Designing a nanobody against a Trm112 family protein

The site on this Trm112 family protein, from the TACK group of archaea, combines two kinds of chemistry. An acidic helix, whose carboxylates are costly to strip of water, lies beside loops rich in leucine, isoleucine and methionine. A binder spanning both has to cover nonpolar surface while leaving the charges paired or solvated.

The target sequence is: MKRNMVEILACPMDKHHPLELFECGSDGDKVLEGALYCTECSRFYPIIDEIPVMLPDELRDKEEEMEFLKKNRESLPEKVTGSASPWHL

The starting nanobody (VHH) is: QGQLVESGGGLVQPGGSLRLSCADAGDTRPRAPMAWYRQAPGKERELVARIGSYGVTKYADFVKGRFTISRDNAKSTLYLQMNSLKPEDTAMYYCAREDLGFGIITYWGQGTRVTVSA

Computed backbone of the complex, before any changes:
Amino acid sequence: MKRNMVEILACPMDKHHPLELFECGSDGDKVLEGALYCTECSRFYPIIDEIPVMLPDELRDKEEEMEFLKKNRESLPEKVTGSASPWHL
Amino acid sequence: QGQLVESGGGLVQPGGSLRLSCADAGDTRPRAPMAWYRQAPGKERELVARIGSYGVTKYADFVKGRFTISRDNAKSTLYLQMNSLKPEDTAMYYCAREDLGFGIITYWGQGTRVTVSA
Repeated sequence: MKRNMVEILACPMDKHHPLELFECGSDGDKVLEGALYCTECSRFYPIIDEIPVMLPDELRDKEEEMEFLKKNRESLPEKVTGSASPWHL
Repeated sequence: QGQLVESGGGLVQPGGSLRLSCADAGDTRPRAPMAWYRQAPGKERELVARIGSYGVTKYADFVKGRFTISRDNAKSTLYLQMNSLKPEDTAMYYCAREDLGFGIITYWGQGTRVTVSA
């Protein structure tokens, strides 16, 4: 995901903008791995392999995203890893 | 673009084994989620097995431990090891790559046929 895409992204659940961006891994202006966070509904959306996962909960893979959170625990704030919807560590 | 090419299908007796392969020749994202689906005549296409970006595997209930999905990222190749095959496993088997961005976009291979009969 190019970093400047955060300027146009909104939460798919409540349309809140802007989302907070936390970078776990980047290459220049590209976020390779990271998280988007909605401050209105406390949802996170992982960025995996440059792709933000902007999907409803029922289309998301809980087990994969738990591995994402474990991998990136040191790089992400507690509100994402420990308290966010739809799931946390 | 269908850059996914399945192989390894064929005719096998009940109780036999097959290994399906799927080459992702256009793959620039080796960690993309991938899956095997199957479709028997007159039935809807159904998930068989899925492997995610972090290697978490999921299997349909009918698999019951008989199939194993795996991926070799260095070769950009997805595998399905199929053991203890039953006549009910007869179907066209499809490789899929899933792009999960703002919606699910699925890229399908052409399929490889598996026939399980005495």

All structures and binding effects here are model predictions, and experiments might show something different. Residues are numbered sequentially along each chain, not by an antibody scheme.

In the starting model, the binder's CDR2 lies along the acidic helix, with Tyr54 against target Ile48 and Phe68, and Lys58 paired with target Asp61 and Glu63. In CDR3, Gly101 makes a backbone hydrogen bond with target Met54, and Phe102 rests on nonpolar side chains. In CDR1, Arg29 touches target Asp49, while Arg31 forms a salt bridge with target Glu33 but also sits near the like charge of target Lys71. Each trial mutates the best design so far and is compared with it.

Trial 1. Gly52→His and Lys58→His, both in CDR2, are predicted to weaken binding sharply. Gly52 only grazes target Glu64, while Lys58 forms salt bridges with target Asp61 and Glu63. The variant cannot be placed reliably, so its contacts are unknown. A ring in place of glycine may crowd the loop, and a mostly neutral histidine gives up lysine's charge, but the effects cannot be separated here. The starting design stays.

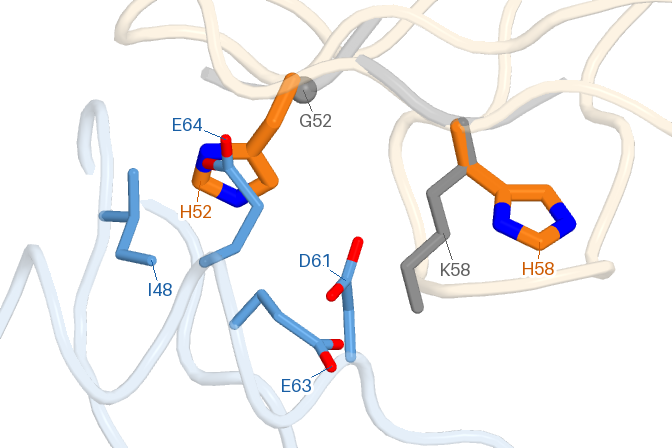
Gly52→His and Lys58→His are laid onto the earlier pose, with old side chains in gray, new ones in orange, and target Ile48, Asp61, Glu63 and Glu64 in blue. In every panel, a dashed line is a polar contact in that particular model; a bond that most other predictions lack is treated as absent in the text.

Trial 2. With Gly55→Arg and Val56→Arg in CDR2, predicted affinity decreases. Gly55 lies at the edge of target Glu64, and Val56 rests against target Glu63 and Glu64, hydrogen-bonding to the latter through its backbone. Arginines might seem natural partners for these acids, yet no dependable binding mode emerges. Adjacent long side chains may simply not fit where the backbone comes so close to the helix. Both mutations are dropped.

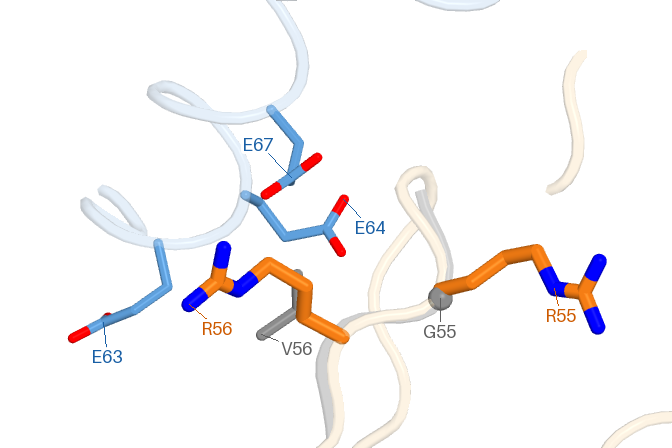
Gly55→Arg and Val56→Arg are superimposed on the earlier pose beside target Glu63, Glu64 and Glu67.

Trial 3. The CDR2 pair Ser53→Pro and Val56→Thr brings a large decrease in predicted affinity and is discarded. Both original residues make backbone hydrogen bonds to target Glu64, whereas the variant's position is uncertain. Proline has no amide hydrogen to offer a carboxylate and restricts the loop's shape, making it the likelier culprit. Threonine could also contribute by putting a hydroxyl where valine has a methyl group.

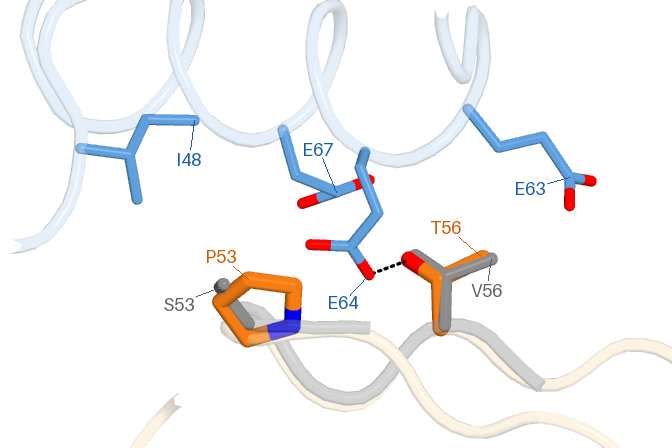
Ser53→Pro and Val56→Thr appear with target Ile48, Glu63, Glu64 and Glu67.

Trial 4. Gly55→Asn and Lys58→His in CDR2 leave predicted affinity about the same. Asn55 brushes target Glu64 just as glycine does. His58 trades the salt bridges for a hydrogen bond to target Asp61 and packing against Asp61 and Glu63, and binder Phe102 gains a backbone hydrogen bond with target Leu59. Histidine thus seems acceptable at 58, which points to Gly52→His as the main trouble in trial 1. With no gain, the starting design remains.

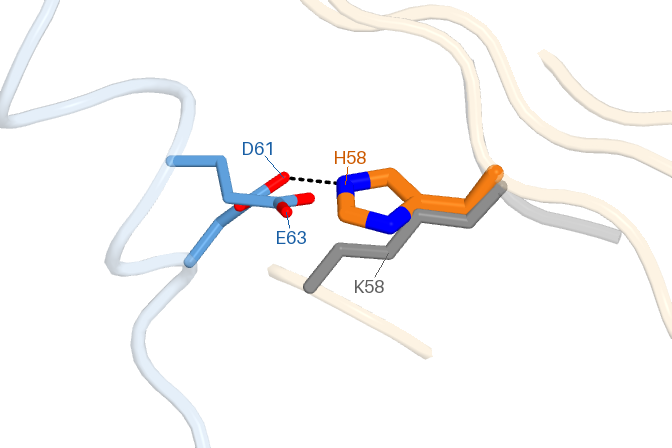
Lys58→His is shown next to target Asp61 and Glu63.

Trial 5. Combining Tyr54→Arg in CDR2 with Phe102→Asn in CDR3 is predicted to weaken binding. Tyr54 nestles among target Ile48, Glu64, Glu67, Phe68 and Lys71 and hydrogen-bonds to Glu33, while Phe102 covers target Met5, Leu9 and Met54. The variant has no trustworthy placement and is set aside. Exchanging both rings for polar groups probably costs packing on both halves of the site.

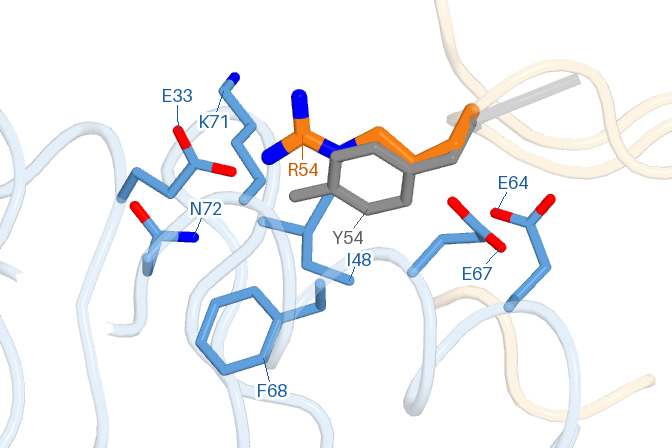
Tyr54→Arg is laid onto the earlier pose among target Glu33, Ile48, Glu64, Glu67, Phe68 and Lys71.

Trial 6. When Arg29→Lys in CDR1 accompanies Tyr54→Arg in CDR2, predicted affinity decreases steeply. Arg29 originally leans on target Asp49, and lysine preserves its charge, though the new complex is too uncertain to show whether the contact survives. Suspicion falls mainly on position 54, where arginine may be a poor substitute for a ring against target Ile48 and Phe68, despite the nearby glutamates. Neither mutation is kept.

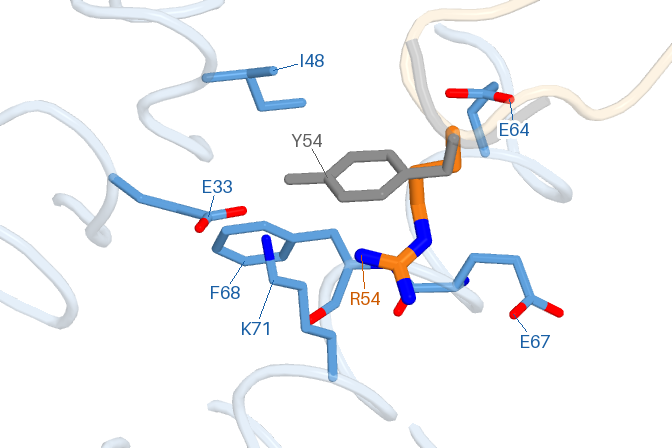
Tyr54→Arg is overlaid on the earlier pose with target Glu33, Ile48, Glu64, Glu67, Phe68 and Lys71.

Trial 7. Tyr54→Phe in CDR2 and Ile104→Val in CDR3 produce no appreciable change in predicted affinity. Phe54 loses the hydrogen bond to target Glu33 but retains the ring's packing and the backbone bond to target Glu64. Val104 settles against target Leu59, where isoleucine only skims Leu55 and Leu59. Unless that contact masks a loss, the ring at 54 matters more than its hydroxyl. The best design so far is still the original.

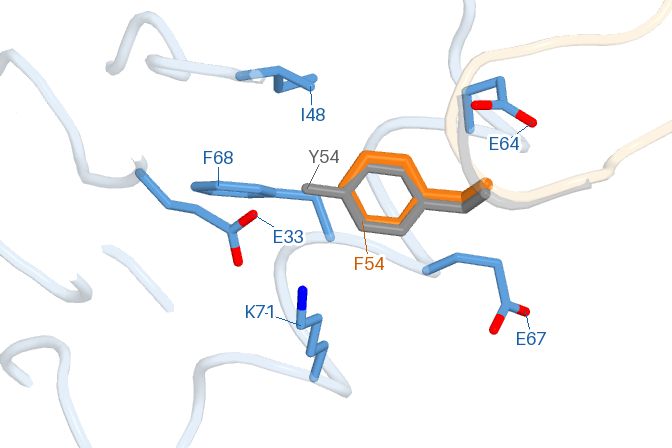
Tyr54→Phe is drawn amid target Glu33, Ile48, Glu64, Glu67, Phe68 and Lys71.

Trial 8. Arg31→Asn in CDR1 together with Tyr54→Arg in CDR2 is predicted to weaken binding greatly. Asparagine removes a positive charge near target Lys71, but that same charge forms the salt bridge with target Glu33. No reliable complex is available to show the balance. Any relief of repulsion evidently fails to rescue a design lacking the ring at 54, and the pair is rejected.

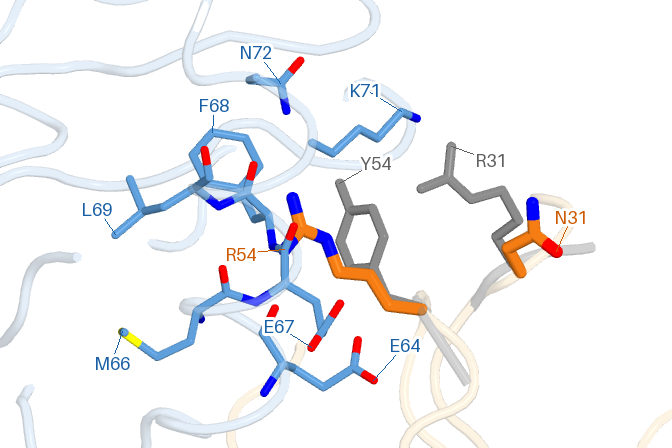
Arg31→Asn and Tyr54→Arg are placed on the earlier pose near target Glu64, Glu67, Phe68 and Lys71.

Trial 9. With Tyr54→Asn in CDR2 and Ile104→Met in CDR3, predicted affinity decreases sharply. The model finds no convincing orientation, and neither mutation is retained. Ile104 has only glancing contact with target Leu55 and Leu59, so losing Tyr54 is the more plausible cause. Asparagine can form hydrogen bonds, but it is probably too small and polar to fill the space by target Ile48 and Phe68.

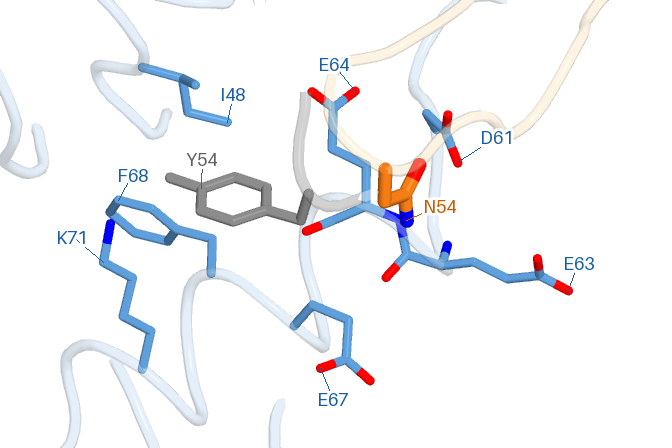
Tyr54→Asn is shown with target Ile48, Glu64, Glu67, Phe68 and Lys71.

Trial 10. Gly52→Ala and Lys58→Leu in CDR2 are predicted to weaken binding by a wide margin. Leucine can neither pair with target Asp61 and Glu63 as lysine does nor hydrogen-bond like histidine. Gly52 hardly contacts target Glu64, yet both variants replacing it fare badly, suggesting tight space or a backbone shape that needs glycine. Without a credible pose, either mutation could be responsible, and the starting design stands.

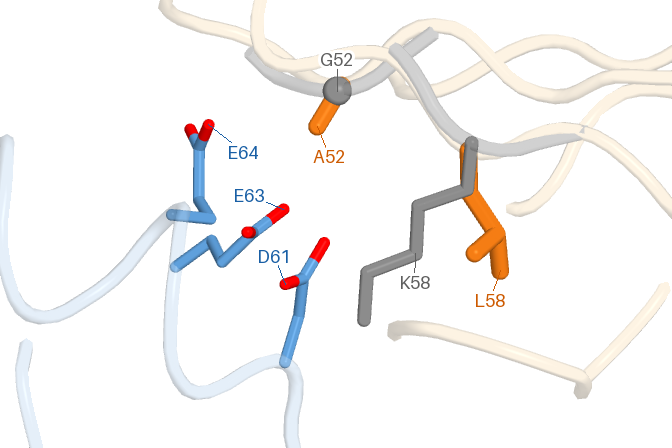
Gly52→Ala and Lys58→Leu appear beside target Asp61, Glu63 and Glu64.

Trial 11. With Asp99→Arg and Thr106→Ile in CDR3, predicted affinity increases. Asp99 has no lasting contact with the target, whereas the longer Arg99 reaches target Ile51 and packs against it. Reversing the charge may also suit this acidic site. Position 106 makes no stable contact before or after, so arginine is the easier explanation, although the trial does not isolate it. Both mutations are carried forward in the best design so far.

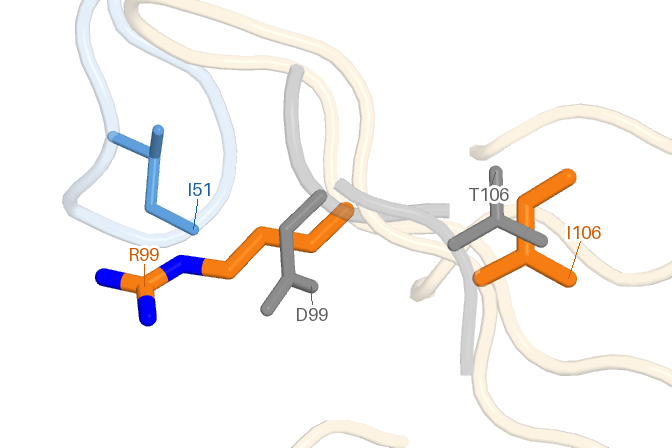
Asp99→Arg and Thr106→Ile are drawn with target Ile51.

Trial 12. Gly103→Glu and Ile105→Thr, also in CDR3, are predicted to strengthen binding greatly. The contacts do not explain this: Glu103 only grazes target Leu55, as glycine does, and neither residue at 105 consistently touches the target. Replacing glycine might restrict the loop to a favorable shape, but that is conjecture, and either mutation could matter. Both join those at 99 and 106 in the best design so far.

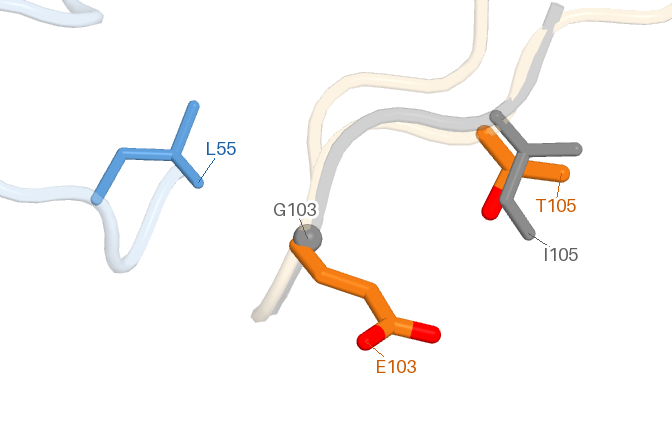
Gly103→Glu and Ile105→Thr are shown with target Leu55.

Trial 13. After Ser53→Asn and Lys58→His in CDR2, predicted affinity is essentially unchanged. Asn53 keeps the backbone bond to target Glu64 and adds contact with target Ile48. Lys58 by now pairs only with target Asp61, and histidine substitutes a hydrogen bond and packing there. Binder Tyr54 meanwhile loses contact with target Lys71. These gains and losses may cancel, and the variant is not adopted.

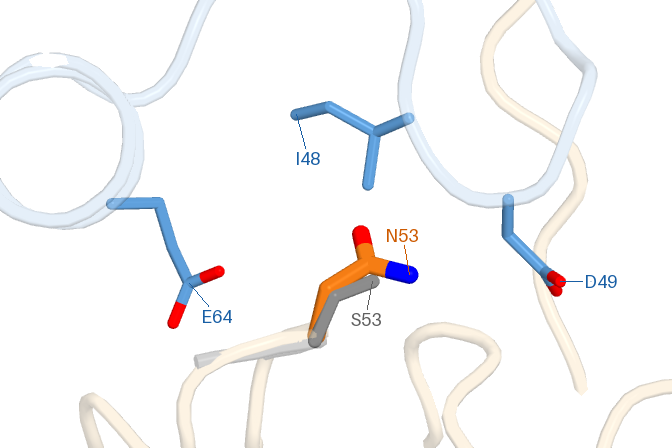
Ser53→Asn is seen alongside target Ile48, Asp49 and Glu64.

Trial 14. Thr28→Ile in CDR1 and Ser53→Val in CDR2 decrease predicted affinity. Neither residue at 28 engages the target steadily, and Val53, like Asn53, retains the backbone bond to target Glu64 while touching target Ile48. The contacts therefore give no clear reason for the loss. Valine's branching close to the backbone may strain CDR2, or Ile28 may disturb CDR1. Both are left out.

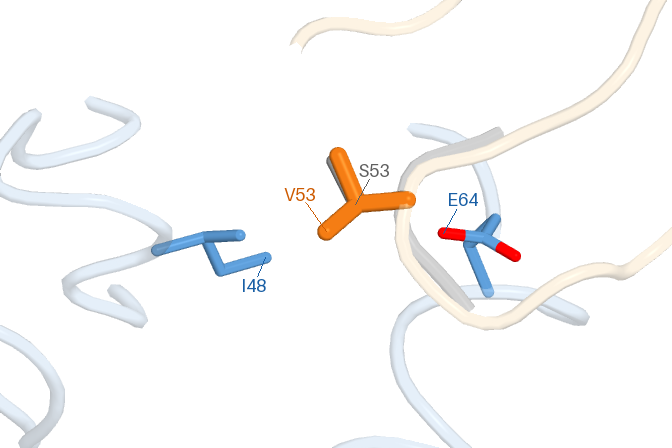
Ser53→Val is pictured with target Ile48 and Glu64.

Trial 15. Pairing Val56→Tyr with Lys58→His in CDR2 is predicted to weaken binding. Tyr56 still touches target Glu63 but loses valine's packing and backbone bond with target Glu64. His58 no longer holds target Asp61, and new packing between binder Tyr54 and target Glu33 does not make up the difference. Since histidine is tolerated in trials 4 and 13, the bulky tyrosine probably shifts this stretch away from the helix. The best design so far is unchanged.

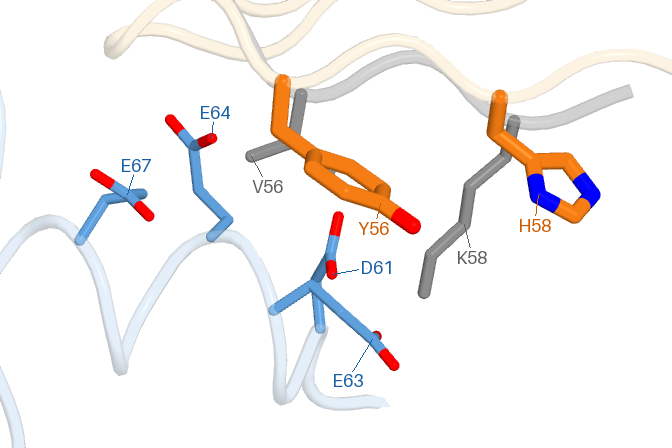
Val56→Tyr and Lys58→His are shown with target Asp61, Glu63, Glu64 and Glu67.

Trial 16. With Arg99→Glu and Phe102→Leu in CDR3, predicted affinity decreases. Glu99 loses arginine's contact with target Ile51 and brings back a negative charge. Phe102 at this stage spans target Leu9, Pro52 and Met54, while the smaller leucine reaches only Met54. Each mutation reduces coverage of the nonpolar loops, so both may contribute, and neither is kept.

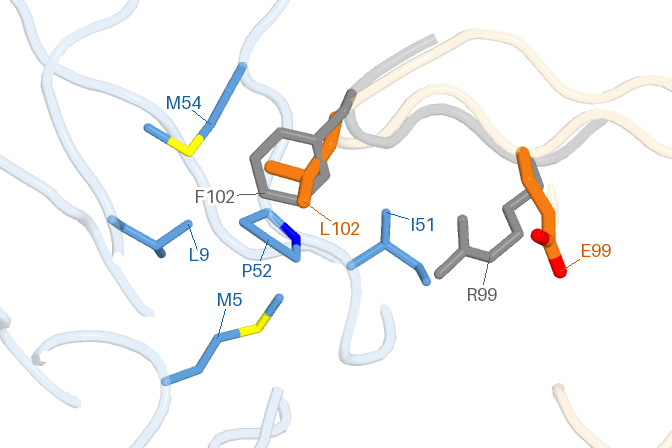
Arg99→Glu and Phe102→Leu appear with target Met5, Leu9, Ile51, Pro52 and Met54.

The best design overall comes from trial 12 and carries Asp99→Arg, Gly103→Glu, Ile105→Thr and Thr106→Ile, all in CDR3. Its predicted affinity is far higher than that of the starting design, though its interface is modelled with only moderate confidence.

Its sequence is: QGQLVESGGGLVQPGGSLRLSCADAGDTRPRAPMAWYRQAPGKERELVARIGSYGVTKYADFVKGRFTISRDNAKSTLYLQMNSLKPEDTAMYYCARERLGFEITIYWGQGTRVTVSA

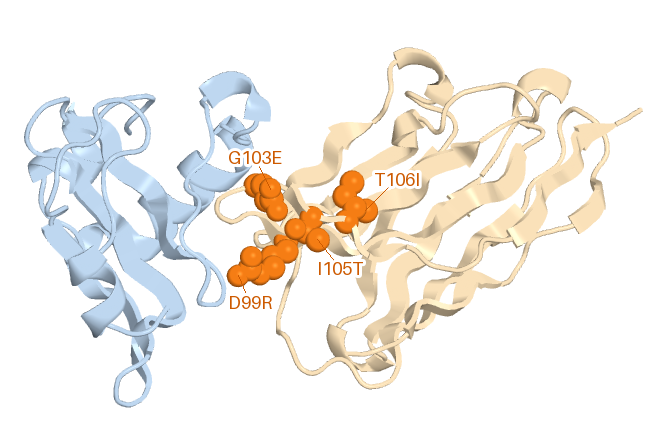
The final complex shows the target in pale blue and the binder in pale orange, with side chains that differ from the start as orange spheres.

Along the acidic helix, the predictions favor a compact CDR2 whose backbone, from residues 53 to 56, hydrogen-bonds to target Glu64. They favor an aromatic ring at binder position 54 against target Ile48 and Phe68, with tyrosine and phenylalanine serving about equally. Around it they prefer glycine at 52, serine or asparagine at 53, valine at 56, and lysine or histidine at 58 as a partner for target Asp61. Variants that add arginine to this loop, enlarge 52 or 56, or put proline or valine at 53 all fare worse.

Over the nonpolar loops, the predictions favor binder Gly101 bonded to the backbone of target Met54, a broad Phe102 ring across target Leu9, Pro52 and Met54, and isoleucine or valine at 104 near target Leu59. They prefer arginine to an acid at 99, beside target Ile51. Glu103 and Thr105 are worth keeping together despite their scant contact, as is Ile106 with Arg99. Because every trial changes a pair of residues, these preferences are inferences, but together they favor preserving the aromatic anchors and the CDR2 backbone fit while tuning CDR3 around Phe102.